Designing a minibinder against a Tll0287-like domain

A tyrosine on an exposed helix, lined up with several acidic side chains, is the landmark of this site on a Tll0287-like domain-containing protein from Bacteroidota. All structures and binding changes here are a model's predictions rather than laboratory observations.

Target sequence: MKVTKVNEAELLQSAIKWGNEISQEAQDQLISTLQNAISEKGVPGAIEFCNLEALPILKEVGDRYKVEIRRASFDYRNPEDKPRAYEEGILDTYVYNMENDLDSEPSVQKLENGEVLLYSKAIKIPSALCLNCHGQPGEEISPETMSKLDELYPEDKAKGHKIGDLRGMWSIRMPKNEVVKKIGS

Starting binder: MSKYEKKLRFILQRMFKRRGVPEPLIDQFFEENPGLEEALFYNLEEVLKYVERVAKRYRKRKQ

The binder has 63 residues, so every higher residue number below belongs to the target. Its first helix runs along the target's Tyr96, Asp92 and Glu88, while its third helix reaches Ala85, Ile90 and Leu111. Each mutant is built on and compared with the working design, the best sequence so far.

The first mutant has arginine in place of Lys6 and valine in place of Ile11, and its predicted affinity is higher. Both residues are on the first helix. Arg6 only grazes Tyr96, as the lysine does, and Val11 keeps the packing on Asp92 and Thr93. A smaller side chain may sit more comfortably there, but the contacts show no cause. This becomes the working design.

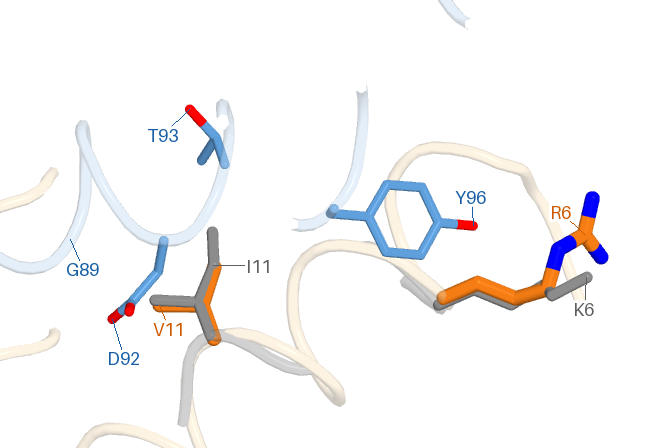
Valine for Ile11 and arginine for Lys6 near Asp92, Thr93 and Tyr96, with old side chains gray, new ones orange and target residues blue. These views use one predicted model apiece and draw its polar contacts as dashes; a bond that most other predictions lack is treated as absent in the text.

Leucine in place of Arg18, with glutamine in place of Leu44, leaves predicted affinity about level. Leu18 still touches Glu88 but gives up Phe74 and the salt bridges to Glu88 and Asp92. On the third helix, Gln44 stays on Ile90 and hydrogen-bonds to Gln109. Gains and losses may cancel, and neither mutation is kept.

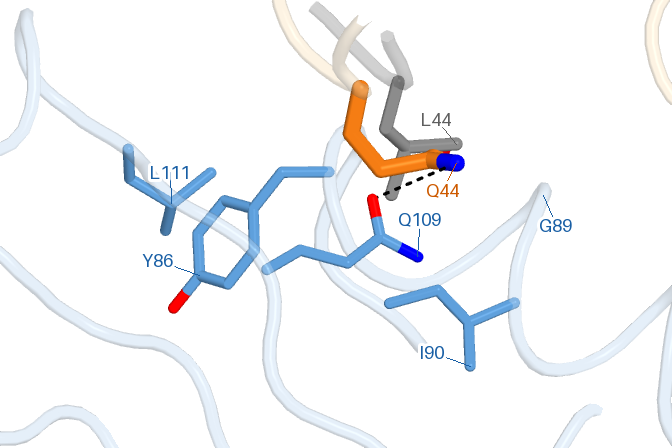
Glutamine for Leu44, with Gly89, Ile90 and Gln109.

Lysine in place of Arg6, asparagine in place of Arg14 and tyrosine in place of Arg19 bring a large predicted loss. The model cannot place this binder reliably. In the working design, Arg14 pairs with Asp92 and Arg19 with Glu88, so removing both charges from this acidic patch is the likely problem.

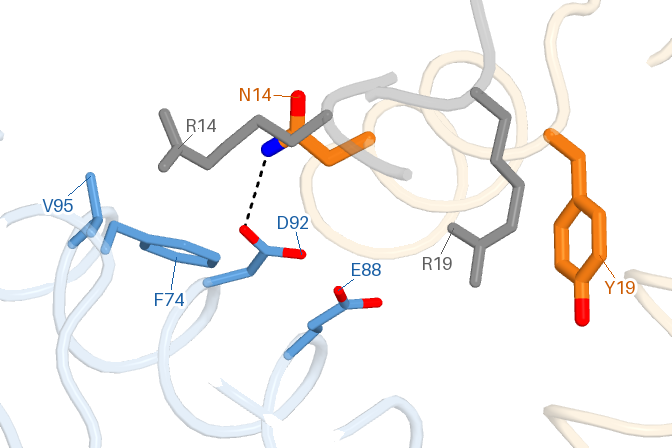
Asparagine for Arg14 and tyrosine for Arg19, with Glu88, Asp92 and Val95.

With tyrosine in place of Phe10 and aspartate in place of Leu44, the modelled interface rates about the same. Tyr10 preserves the ring's packing on Val95 and Tyr96 and hydrogen-bonds to Glu99. Asp44 trades packing on Gly89 and Ile90 for a hydrogen bond to Gln109. The working design stays as it is.

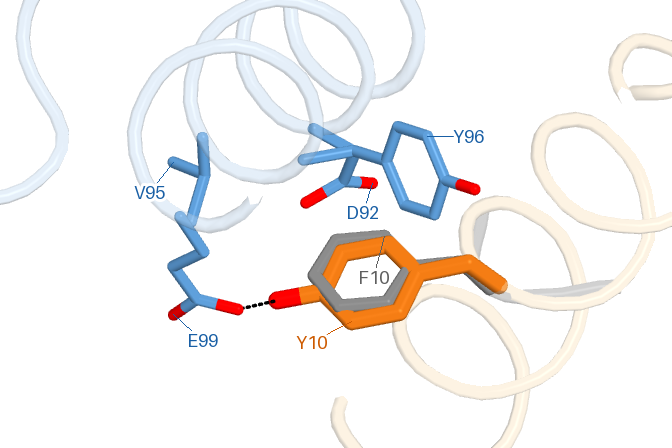
Tyrosine for Phe10, with Val95, Tyr96 and Glu99.

Putting lysine in place of both Phe10 and Val11 is predicted to destabilize the complex severely. No dependable arrangement emerges. The original pair lays nonpolar surface against the target helix from Asp92 to Tyr96, and flexible, charged chains are probably poor substitutes even with acids nearby.

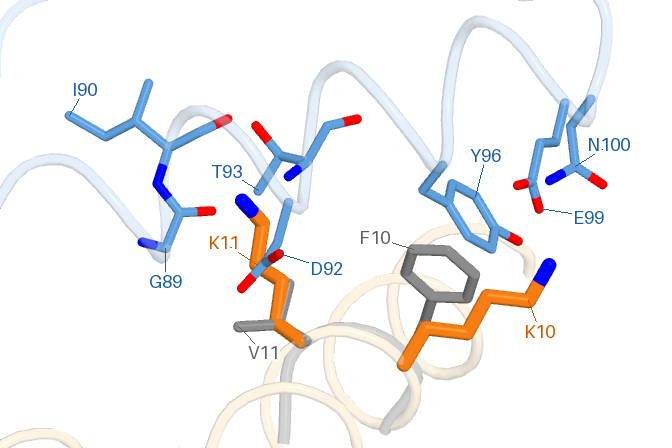
Lysines for Phe10 and Val11, overlaid on the earlier pose near Asp92, Thr93 and Tyr96.

Glutamate in place of Lys3, valine in place of Lys7 and isoleucine in place of Leu36 give a predicted gain. Where Lys3 hardly reaches Tyr96, Glu3 packs against it and forms a hydrogen bond. Val7 loses the lysine's bond to Asn97 but still covers Thr93 and Tyr96, and Arg6 now settles against Tyr96 too. Loop residue 36 has no lasting target contact. The closer fit around the tyrosine plausibly helps, and all three mutations carry forward.

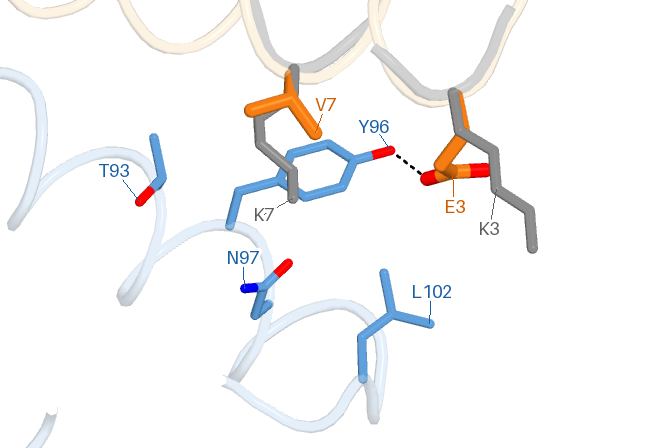
Valine for Lys7 and glutamate for Lys3, with Thr93, Tyr96, Asn97 and Leu102.

Next come histidine in place of Arg14, aspartate in place of Leu44 and leucine in place of Glu45, and the modelled interface deteriorates sharply. The binder's placement becomes uncertain. Asp44 is tolerated in an earlier mutant, which shifts suspicion to the other two: histidine is short and mostly neutral, a poor partner for Asp92, and leucine lacks the polar group for Glu45's bond to the Glu112 backbone.

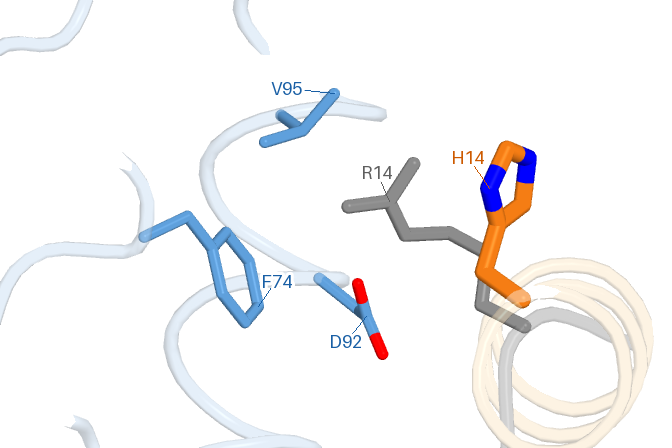
Histidine for Arg14, with Phe74, Asp92 and Val95.

For arginine in place of Phe10 with isoleucine in place of Val11, predicted affinity is far lower. There is no trustworthy pose to inspect. Since the starting binder docks with Ile11, losing the ring against Val95 and Tyr96 seems the larger cost.

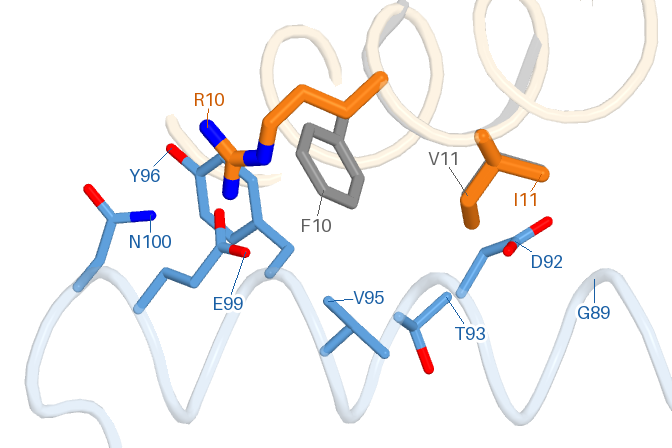
Arginine for Phe10 and isoleucine for Val11, overlaid on the earlier pose near Asp92, Val95 and Tyr96.

Tyrosine in place of Arg18 and isoleucine in place of Leu48 produce a steep predicted loss, with no settled docking. Tyrosine cannot reproduce the salt bridges to Glu88 and Asp92, though the Leu18 mutant manages without them. The ring's bulk may matter, or branched Ile48 may fit badly where leucine rests on Ala85.

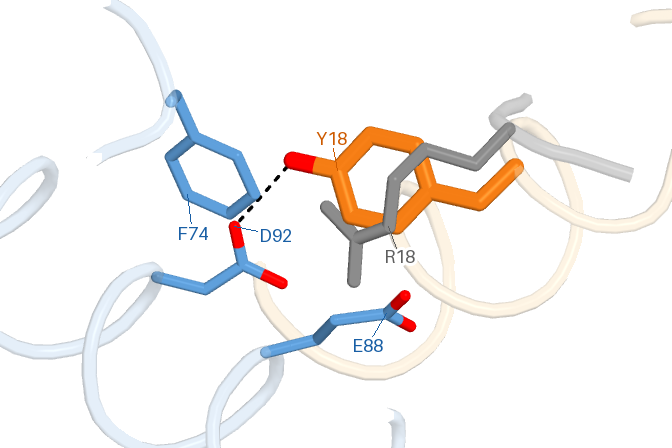
Tyrosine for Arg18, with Phe74, Glu88 and Asp92.

Tryptophan in place of Arg14 plus serine in place of Arg19 is predicted to destabilize the complex greatly. Again the model finds no convincing pose. Neither residue can pair its charge with Asp92 or Glu88, which supports the idea that this patch needs basic partners.

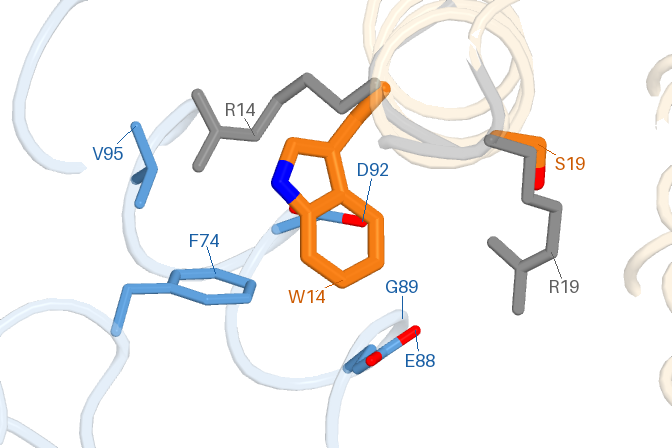
Tryptophan for Arg14 and serine for Arg19, overlaid on the earlier pose near Glu88 and Asp92.

With lysine in place of Glu3, leucine in place of Val7 and isoleucine in place of Val11, predicted affinity falls a long way. Leu7 and Ile11 touch the same residues as the valines, but Lys3 loses the hydrogen bond and nearly all contact with Tyr96. Arg6 also comes off Tyr96, and Phe10 off Asp92. The larger side chains may be propping the helices apart.

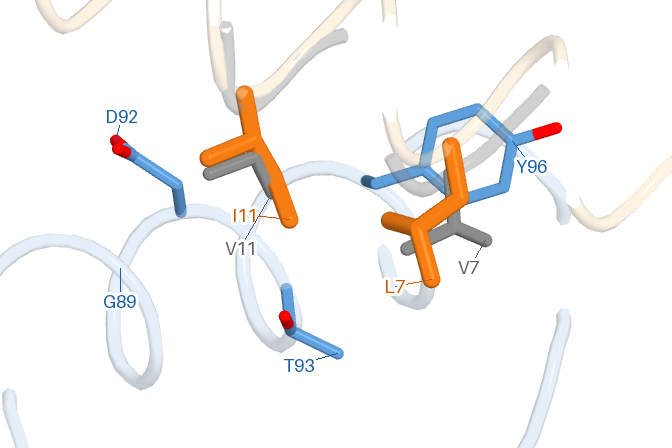
Isoleucine for Val11 and leucine for Val7, with Asp92, Thr93 and Tyr96.

Serine in place of Val11 and tryptophan in place of Arg18 lead to a large predicted loss. With no reliable pose, the explanation is tentative: serine offers little surface to pack on Asp92, and tryptophan puts a bulky, neutral ring where arginine links Glu88 and Asp92.

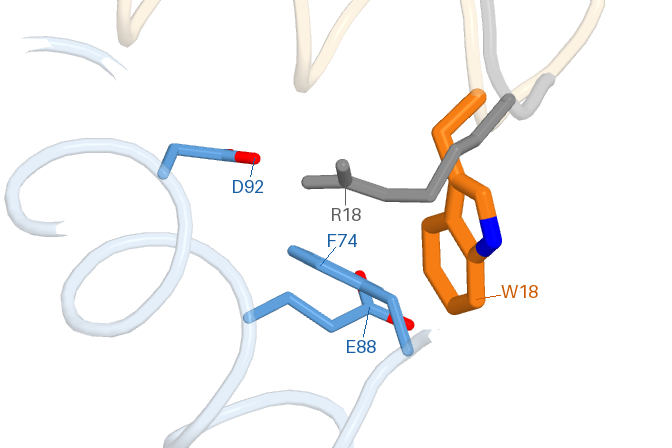
Tryptophan for Arg18, overlaid on the earlier pose near Phe74, Glu88 and Asp92.

When serine in place of Val7 accompanies tyrosine in place of Arg18, the modelled interface deteriorates badly. The binder has no well-defined position. Serine would cover less of Thr93 and Tyr96, and an aromatic residue at 18 again coincides with a collapse, although it is never tested alone.

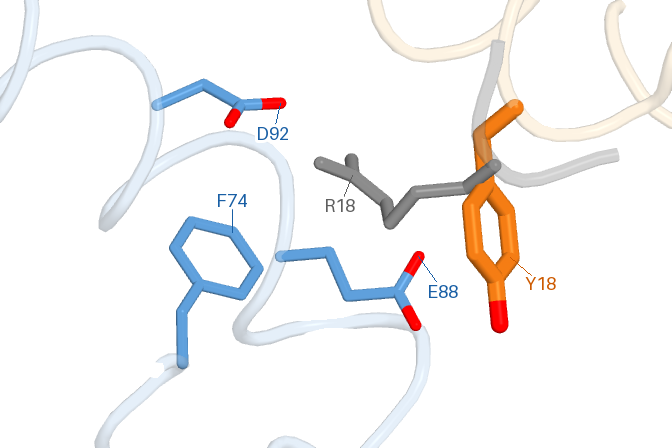
Tyrosine for Arg18, with Phe74, Glu88 and Asp92.

Aspartate in place of both Tyr4 and Glu45 is predicted to stabilize the complex. Position 4, on the first helix, has no persistent target contact either way. Asp45 still packs on Leu111 but drops the bond to the Glu112 backbone, and Arg14 leaves Val95. These contacts do not account for the gain. The mutant becomes the working design.

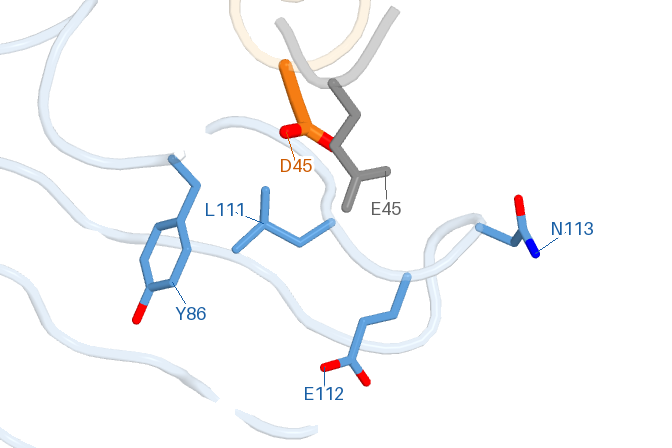
Aspartate for Glu45, with Tyr86, Leu111 and Glu112.

Tryptophan in place of Phe10, leucine in place of Val11 and lysine in place of Arg18 make predicted affinity much lower. Each keeps its chemical class, yet the model cannot settle on a complex. Extra bulk at 10 and 11 could crowd the target helix, and lysine may span Glu88 and Asp92 less well than arginine's broad tip.

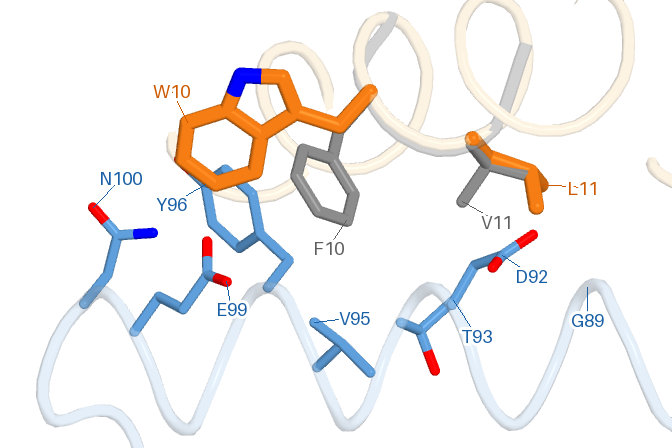
Tryptophan for Phe10 and leucine for Val11, overlaid on the earlier pose near Asp92, Val95 and Tyr96.

With glutamate in place of both Phe41 and Lys56, the modelled interface improves. Neither the loop position 41 nor the third-helix position 56 steadily touches the target, and the binder's Asn43 loses a hydrogen bond to the Lys110 backbone. The benefit may be indirect, through the binder's own fold. Both mutations are kept.

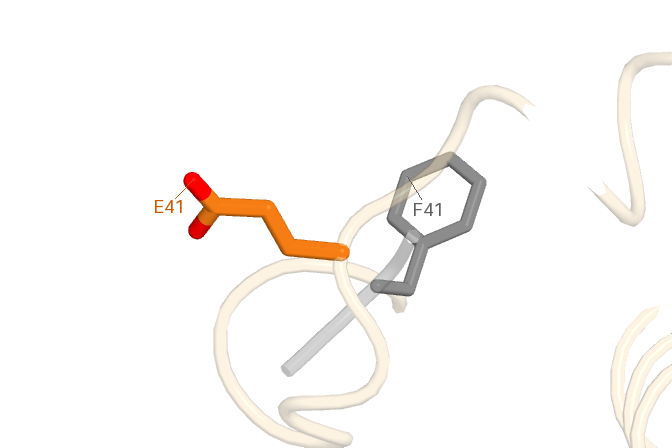
Glutamate for Phe41, with no target residue close enough to draw.

Glutamate in place of Gln13 and isoleucine in place of Val47 result in a heavy predicted loss. These first- and third-helix positions have no stable target contacts before or after. Arg14 regains Val95 while Asp45 slips off Leu111, hinting at shifted helices, but the size of the loss is unexplained.

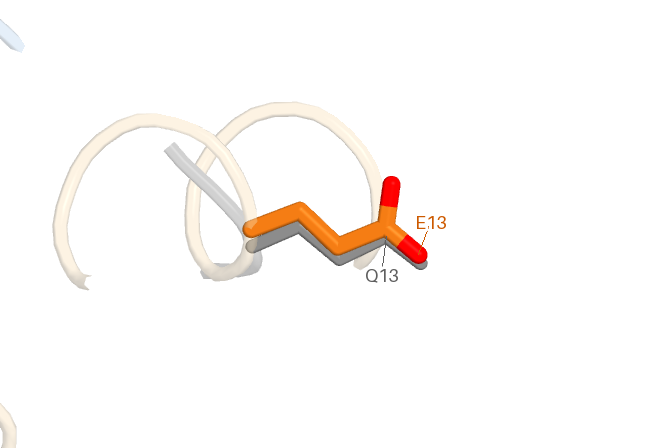
Glutamate for Gln13, with no target residue close enough to draw.

Tyrosine in place of Leu40, together with leucine in place of Tyr50, lowers predicted affinity. Neither the loop residue nor the third-helix residue holds a contact with the target. Even so, Leu44 loses its packing and backbone hydrogen bond with Gln109, and Phe10 leaves Asp92, although Arg14 picks up Val95. Repacking within the binder may be responsible.

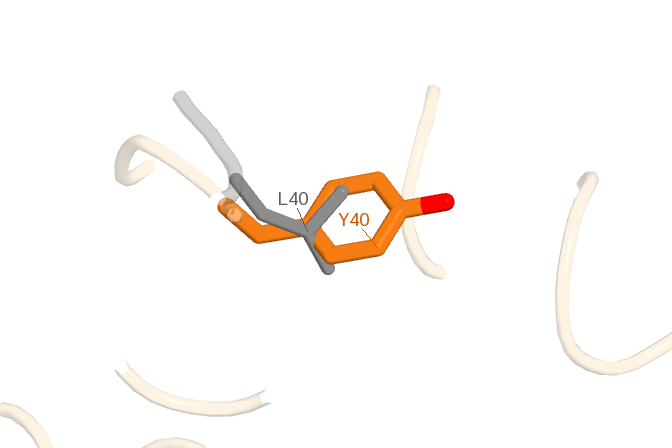
Tyrosine for Leu40, with no target residue close enough to draw.

The best design overall is the one that introduces Glu41 and Glu56, and it also carries Glu3, Asp4, Arg6, Val7, Val11, Ile36 and Asp45. Its predicted affinity is far higher than the starting binder's, and its interface is modelled with confidence.

Final binder: MSEDERVLRFVLQRMFKRRGVPEPLIDQFFEENPGIEEALEYNLDEVLKYVERVAERYRKRKQ

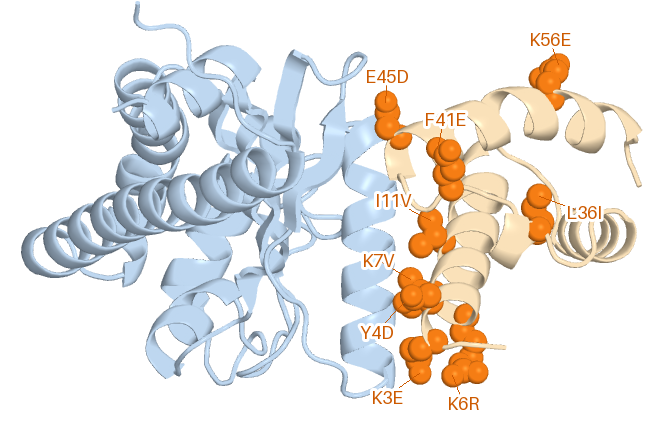
The final complex, with the target pale blue, the binder pale orange and side chains that differ from the start as orange spheres.

The predictions favor a first helix that fits closely around the target's Tyr96: glutamate at 3 to hydrogen-bond with it, arginine at 6 alongside, compact valines at 7 and 11, and phenylalanine or perhaps tyrosine at 10. Further along, they favor arginines at 14, 18 and 19 facing Asp92 and Glu88, with Arg18 apparently dispensable in one mutant. On the third helix, Leu44 covers Gly89 and Ile90, though polar partners for Gln109 seem acceptable, while Asp45 rests on Leu111 and Leu48 on Ala85.

Because the mutations come in groups, the warnings are inferences. The predictions argue against positive charge at 10, extra bulk or serine at 7 and 11, aromatics at 18, loss of the charge at 14, and assuming that a position away from the target is free to change.